Designing a minibinder for the HopJ type III effector protein

The target is the HopJ type III effector protein from Sphingobacterium.

Target sequence: MKESELRTLLQAEVFQFSDVLDLVEREYTYIPTAFKNGAIENGKDENQGSARVLFLGYLHGLSKEDTLRLFGEYYVSVLNSPSGTDHQNIRQFIRYGWSAVSFEGDVLLEK

Starting binder: QSRLTDVPLSAFSKEVRRTILELRGLADDLGLSQTEFRVIALSYLVQAQKANGGDPEILARLEAALREAEAEERRRRAQ

Backbone model:
Amino acid sequence: MKESELRTLLQAEVFQFSDVLDLVEREYTYIPTAFKNGAIENGKDENQGSARVLFLGYLHGLSKEDTLRLFGEYYVSVLNSPSGTDHQNIRQFIRYGWSAVSFEGDVLLEK
Amino acid sequence: QSRLTDVPLSAFSKEVRRTILELRGLADDLGLSQTEFRVIALSYLVQAQKANGGDPEILARLEAALREAEAEERRRRAQ
Repeated sequence: MKESELRTLLQAEVFQFSDVLDLVEREYTYIPTAFKNGAIENGKDENQGSARVLFLGYLHGLSKEDTLRLFGEYYVSVLNSPSGTDHQNIRQFIRYGWSAVSFEGDVLLEK
Repeated sequence: QSRLTDVPLSAFSKEVRRTILELRGLADDLGLSQTEFRVIALSYLVQAQKANGGDPEILARLEAALREAEAEERRRRAQ
């Protein structure tokens, strides 16, 4: 069931970041959690949209590319502004991928 | 087939989960398909479970998932 919803979302050509967060809220219990991504160390009160997307991708074994798509319009914004300084977690994940990601705990628990 | 396995992540040690992240990154670097990644990752999980002498029910679920992933990869290659 939960995999079915994520698969459906990823097969759509367009979706918003809020659609991903809505899926997460419906299917998981979210726990604010510190995580590392590339050069960024994020505290449990920092960048928790990225924590949820990255952990969701991790739970489902998603490729770097499919996980990036879960950032929706913000991923598109980063691609259109390669010299920008916003959305640093997206930019770090583009550069370093899964190998530079770690979580201090479980960001998402299945309901 | 977006999920790696039905076995929850909590069944695996931090070291095993770290290795899965590294394998995911390597698969991206090599351009492997999702089914190719599933075969490699599940093969690793089966071996790790056997080495740790873990719950036989978890091992059986991992072995079933591996057989499914291998069949899927054979179908993909036949296309």

None of these binders has been made or tested, so every structure and binding effect here is a prediction.

1. Relative to the starting design, would the replacement Q1R be expected to raise or lower binding to the target? Raise it, most likely. At the tip of the binder's opening loop, Q1 only grazes the target's R7, and the arginine finds no lasting partner, so the contacts do not explain the gain. This variant becomes the template, the design on which further replacements are made.

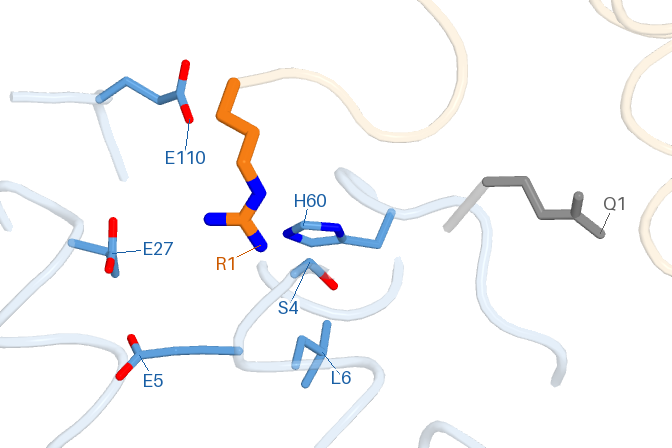
Q1R near target residues E5, L6, H60 and E110, with the old binder laid onto the new pose, the old side chain gray, the new one orange and the target's residues blue. Only one of the repeated predictions is pictured each time, with dashes for its possible hydrogen bonds; a bond that most other predictions lack is treated as absent in the text.

2. Does R24Q make this a better binder in the predictions? No, a much worse one. From the binder's first helix, R24 hydrogen-bonds to the backbone of the target's G61 and lies against G61, L62, S63 and W98. With glutamine, no reliable bound structure emerges. Glutamine can donate hydrogen bonds too, but it probably lacks the reach and the flat, charged tip that suit this site. R24 stays.

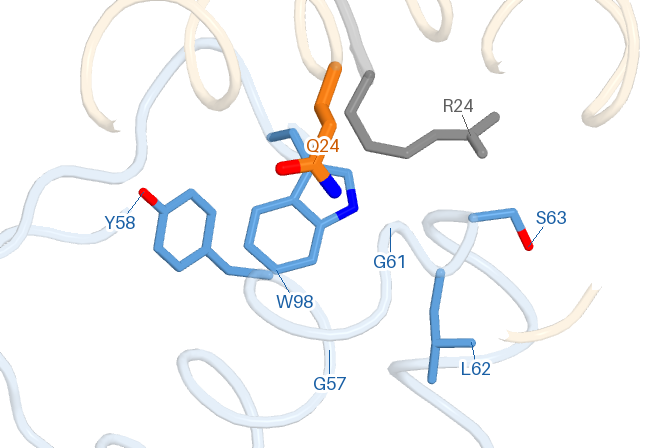
R24Q beside target residues G61, L62, S63 and W98.

3. Is the S2K variant predicted to be worse at binding the target than the template? Yes, it is worse. S2, in the opening loop, has no stable contact, and lysine merely brushes the target's E3 and H60. It forms no salt bridge despite the nearby acid, and these faint contacts leave the decline unexplained. The template keeps S2.

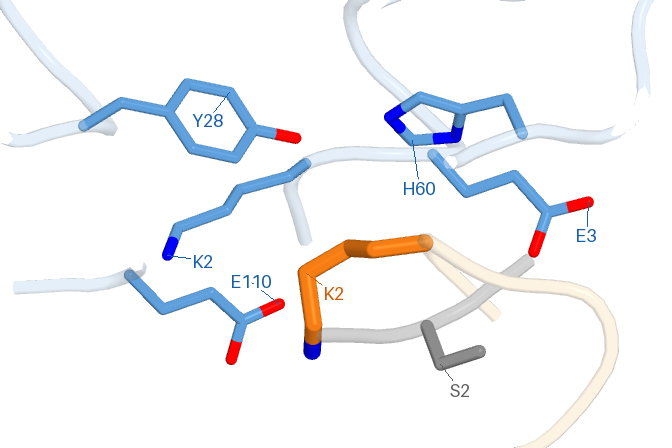
S2K near target residues K2, E3, H60 and E110.

4. Is the variant with R1M and D28N likely to gain or lose affinity for the target? Likely to lose a great deal. R1 has no steady contact to give up, whereas D28, in the first helix, rests on the target's S63 and K64 and hydrogen-bonds to the K64 backbone. The variant cannot be placed with confidence. Asparagine keeps aspartate's shape but not its charge, which makes it the likelier cause, though the two changes are not separated. Neither is kept.

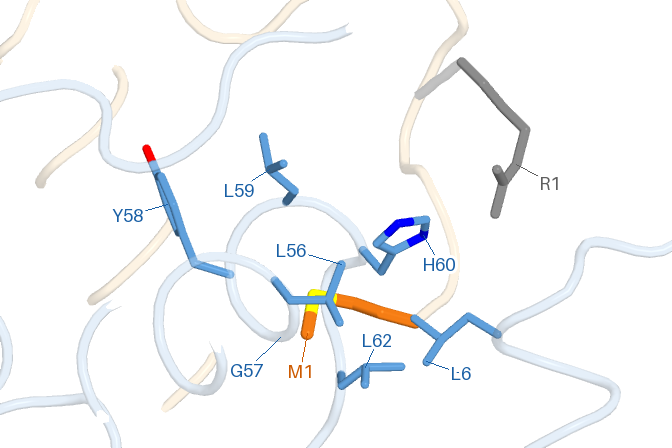
R1M near target residues L6, L59, H60 and L62, with the variant laid onto the earlier design's pose.

5. Predicted gain, loss or no change from D28Y? A large loss. Here binder position 28 changes alone, and that is enough to leave the binding mode uncertain. A small carboxylate is well suited to accepting a hydrogen bond from a backbone NH, such as that of the target's K64, and a bulky, neutral ring presumably cannot take its place. D28 remains.

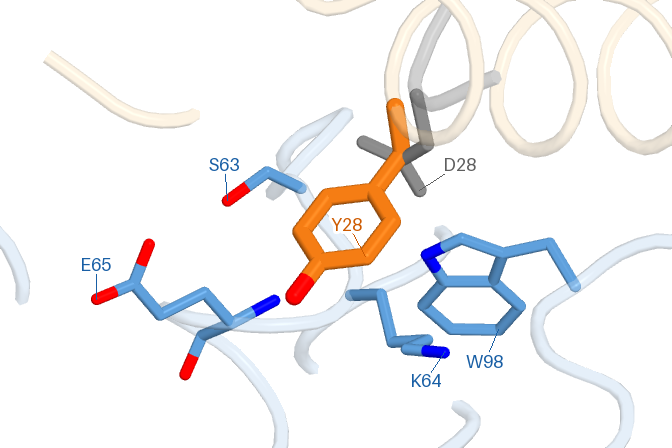
D28Y beside target residues S63, K64 and W98, with the variant laid onto the earlier design's pose.

6. Does the variant with R1Y and R18G gain or lose computed affinity? It loses a lot. The tyrosine makes new contacts with the target's L6, R7 and L62, but glycine removes the hydrogen bonds that R18 sends from the first helix to the backbone of target residues S99 and V101. Glycine also tends to destabilize helices. Those costs may outweigh the new packing, although neither change is tried alone. Both are dropped.

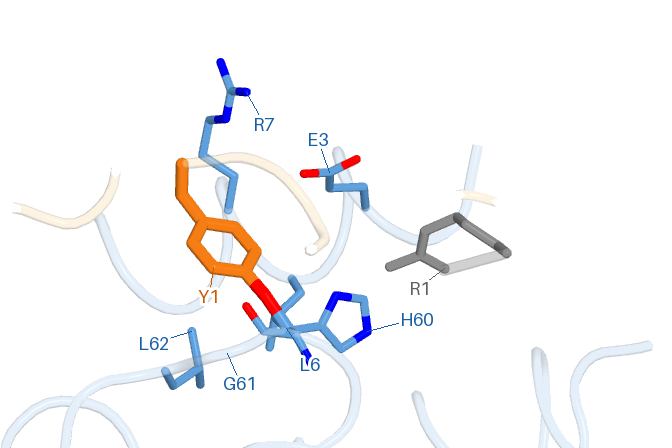
R1Y among target residues L6, R7, H60 and L62, with the old binder laid onto the new pose.

7. Relative to the template, would R1Q, E22Q and N52E together be expected to raise or lower binding? Neither; they would likely leave it about the same. Q22, in the first helix, gains packing and a backbone hydrogen bond at the target's S99, which E22 did not engage. The binder's R3 adds a backbone hydrogen bond to the target's E3, while Q1 just skims E3 and R7. Position 52, in the second helix, has no steady contact in either form. The extra bonds bring no net benefit, and the template stands.

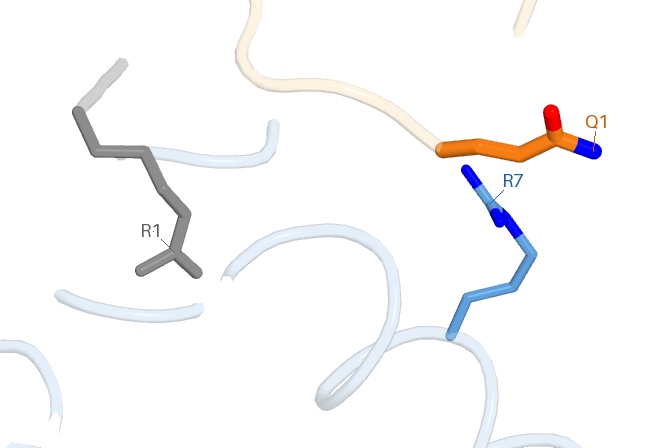
R1Q near the target's R7, with the old binder laid onto the new pose.

8. Do R1Q and L21I make this a better predicted binder? Yes, they do. L21, in the first helix, sits against the target's Y58 and W98, and isoleucine keeps both while also reaching F103. Q1 makes only a glancing contact with the target's E3. Since R1Q restores the original residue, this variant is simply the starting design with L21I, so the advance over the start belongs to isoleucine. Its branching may fit the aromatic patch better. This is the new template.

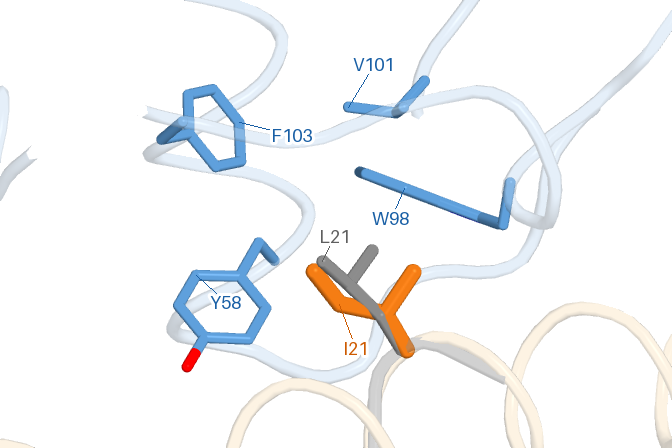
L21I against target residues Y58, W98, V101 and F103.

9. Is the D28A variant modelled as worse at binding than the template? Yes, far worse. Alanine cannot make the side-chain hydrogen bond to the backbone of the target's K64, and it offers less surface to S63 and K64. No convincing complex results. With a small residue faring as poorly as a large one, the aspartate's own chemistry appears to matter, and it is retained.

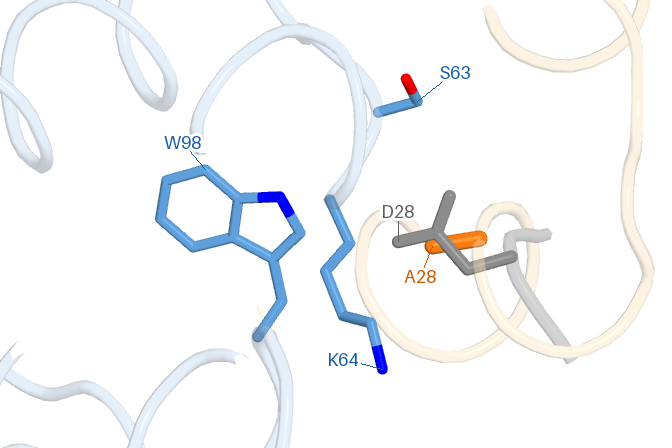
D28A beside target residues S63, K64 and W98, with the variant laid onto the earlier design's pose.

10. Is the variant with L4E, R17M and I21V likely to gain or lose affinity? Likely to lose heavily. L4E puts a charge where the opening loop lightly touches the target's L59 and H60. R17M removes a salt bridge from the first helix to the target's D106, and I21V shortens the side chain lying on Y58, W98 and F103. The variant has no dependable pose, and any of the three could be responsible. None goes forward.

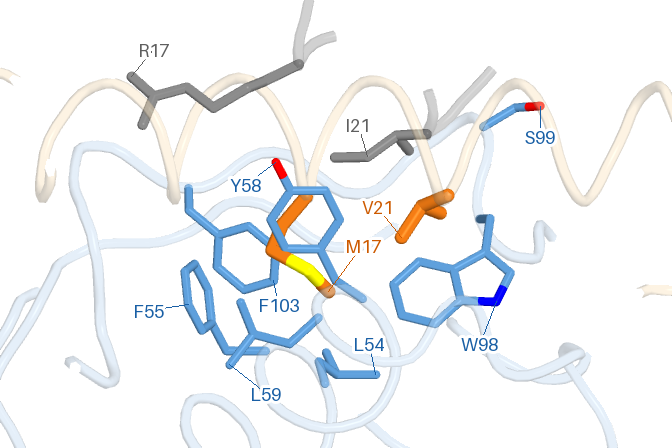
I21V and R17M near target residues F55, Y58, W98 and F103, with the variant laid onto the earlier design's pose.

11. Gain, loss or no change in predicted binding from L4Y? Gain. In the opening loop, leucine only grazes the target's L59 and H60, whereas tyrosine settles against G61. Glycine leaves its backbone exposed, which may give a flat ring a good surface to rest on. The binder's L9 loses its contact with the target's L59, but the balance is favorable and Y4 joins the template.

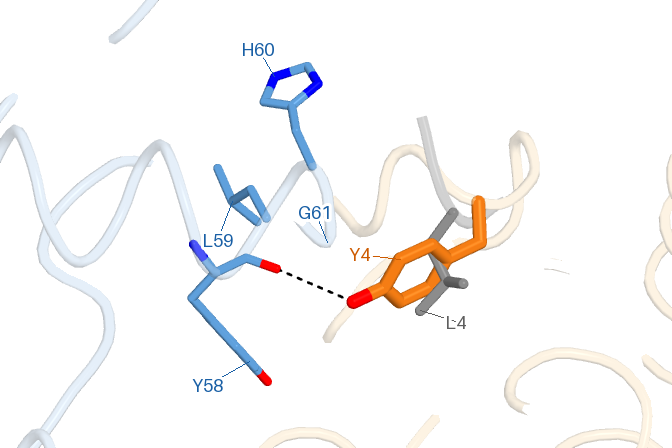
L4Y beside target residues Y58, L59, H60 and G61.

12. Does the G25M variant gain or lose predicted affinity? It loses a great deal. G25, in the first helix, just touches the target's W98, and with methionine the binder has no well-defined position on the target. Glycine's slight contact could look like room to fill, but more likely the helix passes too close to W98 for a long side chain. G25 is kept.

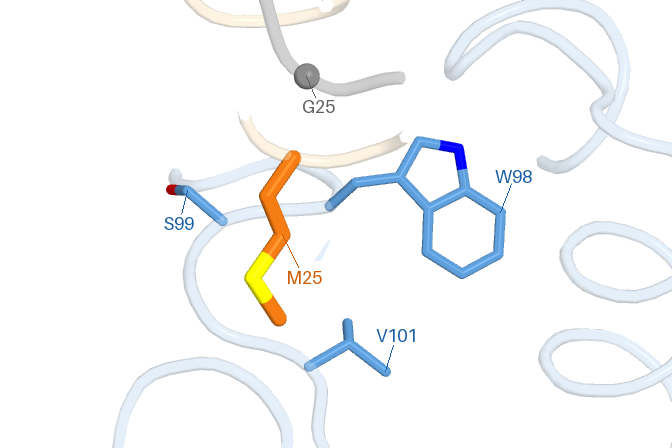
G25M near target residues W98, S99 and V101.

13. Relative to the template, would Y4E and R24Y be expected to raise or lower binding? Lower it sharply, most likely. Both positions meet the target's G61, Y4 through packing and R24 through packing and a hydrogen bond to its backbone. With both changed, the modelled complex is unreliable. Round 2 suggests that losing R24 could suffice, but the glutamate's share is unknown. The template is unchanged.

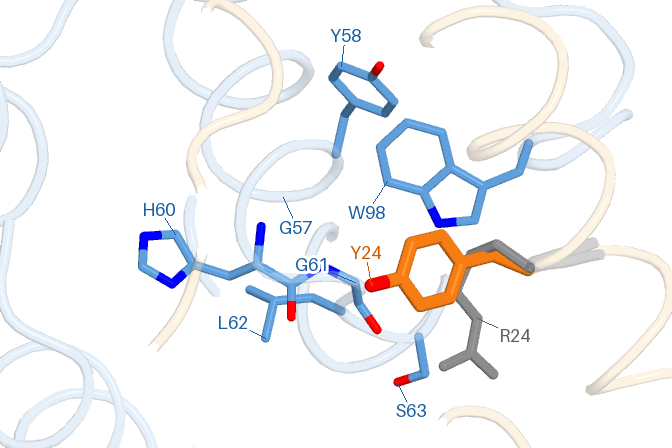
R24Y beside target residues G61, L62, S63 and W98, with the variant laid onto the earlier design's pose.

14. Does R24E make this a better binder, as computed? No, a far worse one, with no trustworthy pose. The backbone carbonyl of the target's G61 needs a hydrogen-bond donor, which arginine supplies and a charged glutamate cannot. The shorter side chain probably also covers less of the target's L62, S63 and W98. Arginine stays.

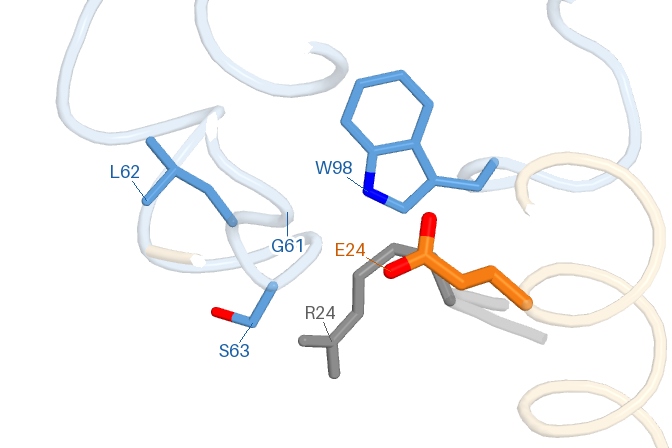
R24E beside target residues G61, L62, S63 and W98.

15. Is the variant with Y4L and R24Q predicted to bind worse than the template? Yes, much worse. It gives up the ring on the target's G61 along with the arginine that bonds to that residue, and its placement is again uncertain. Leucine at position 4 supports a bound structure in earlier templates, while R24Q alone is enough to disrupt one, so glutamine is the probable main cause. The pair is discarded.

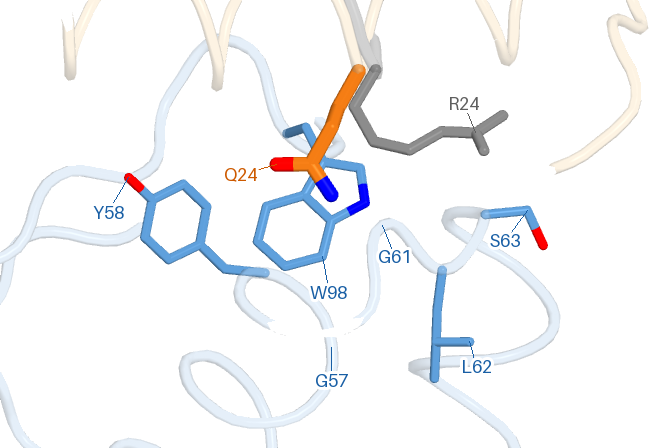
R24Q near target residues Y58, G61, L62 and W98.

16. Is the variant with R3A, R18L and I21M likely to gain or lose affinity? Likely to lose substantially. In the opening loop, A3 keeps the main-chain hydrogen bond to the target's L59 and the contact with H60, but loses the packing on L59 and the salt bridge to E110. L18 cannot make arginine's bonds to the backbone of the target's S99 and V101, and the binder's R17 also parts from the target's D106. M21 spreads beyond Y58 and W98, isoleucine's partners in this template, onto V101 and F103. The lost polar contacts may outweigh that packing, though no single change can be blamed. All three are set aside.

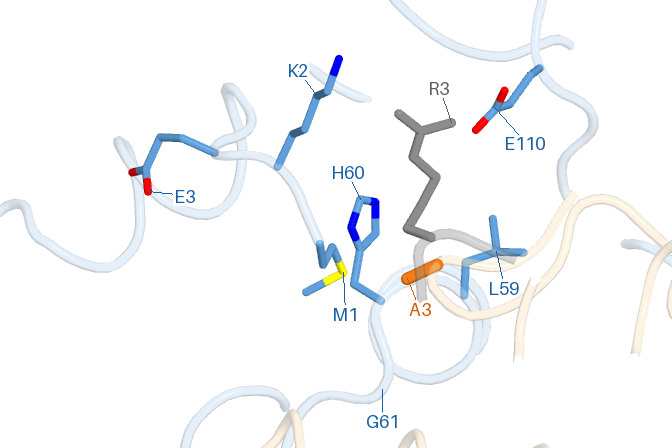
R3A near target residues E3, L59, H60 and E110.

17. Predicted gain, loss or no change from Y4L, L9F and I21F? Gain. In the opening loop, F9 keeps leucine's contacts with the target's F55 and Y58, extends to F103 and G105, and forms a backbone hydrogen bond to D106. F21 adds the target's V101, S102 and F103 to Y58 and W98, while L4 trades tyrosine's packing on G61 for a main-chain bond to L59. Nearby, the binder's S10 now bonds to D106 and its R3 lies against E110. Against that, binder residues R17, R18 and Q34 lose their links to the target's D106, V101 and G61, respectively. Fuller coverage of the aromatic patch plausibly drives the gain, but the replacements cannot be credited separately. All three enter the template.

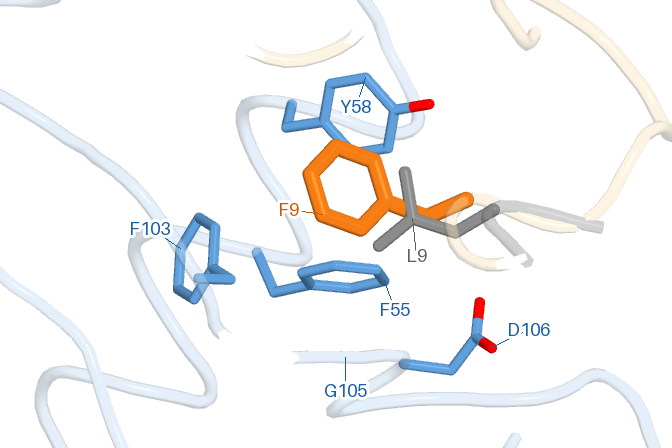
L9F against target residues F55, Y58, F103, G105 and D106, with the old binder laid onto the new pose.

18. Does the F37V variant gain or lose modelled affinity? It loses a great deal. F37 reaches from the second helix to lie on the target's G61, and with valine no credible bound arrangement is found. Valine is probably too short to cover that exposed backbone, and it may also support the binder's own helices less well. F37 is retained.

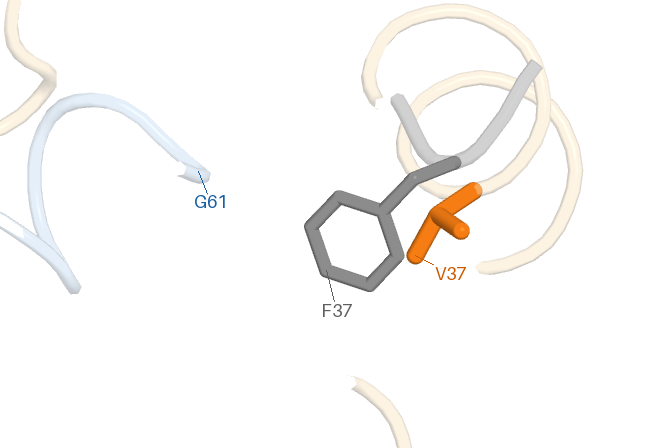
F37V near the target's G61, with the variant laid onto the earlier design's pose.

The best design overall is the template from round 17. It differs from the start only by L9F and L21F, has a confidently modelled interface, and is predicted to bind far better.

Final binder: QSRLTDVPFSAFSKEVRRTIFELRGLADDLGLSQTEFRVIALSYLVQAQKANGGDPEILARLEAALREAEAEERRRRAQ

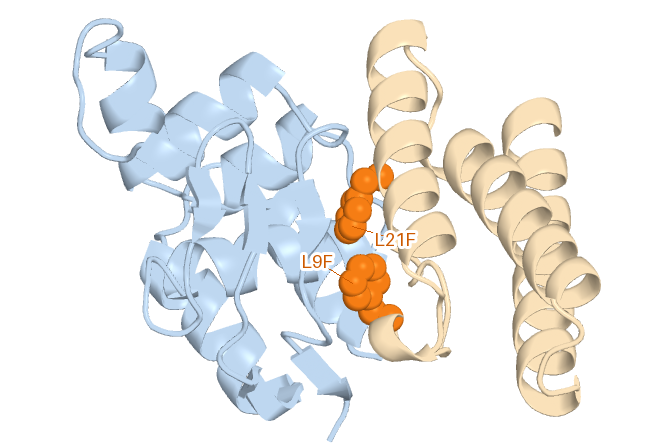
The whole final complex, with the target pale blue, the binder pale orange and the side chains that differ from the start shown as orange spheres.

For this target, the predictions favor hydrophobic side chains at binder positions 9 and 21, best as a pair of phenylalanines, to cover the patch formed by the target's F55, Y58, W98 and F103. Around the target's G61 to K64 they are especially selective. They favor arginine at binder position 24 to bond with the G61 backbone, aspartate at 28 to bond with the K64 backbone, and phenylalanine at 37 to lie on G61, with glycine at 25 leaving room for W98.

The binder's opening loop adds support, with R3 pairing with the target's E110 and S10 bonding to D106, though neither is tested alone. Position 4 accepts tyrosine or leucine, depending on the rest of the design. The predictions argue against replacing R24 or D28, adding bulk at 25, shrinking F37 or placing lysine at 2. Less certainly, since these changes only appear in combinations, they also disfavor glutamate at 4 and the removal of R18.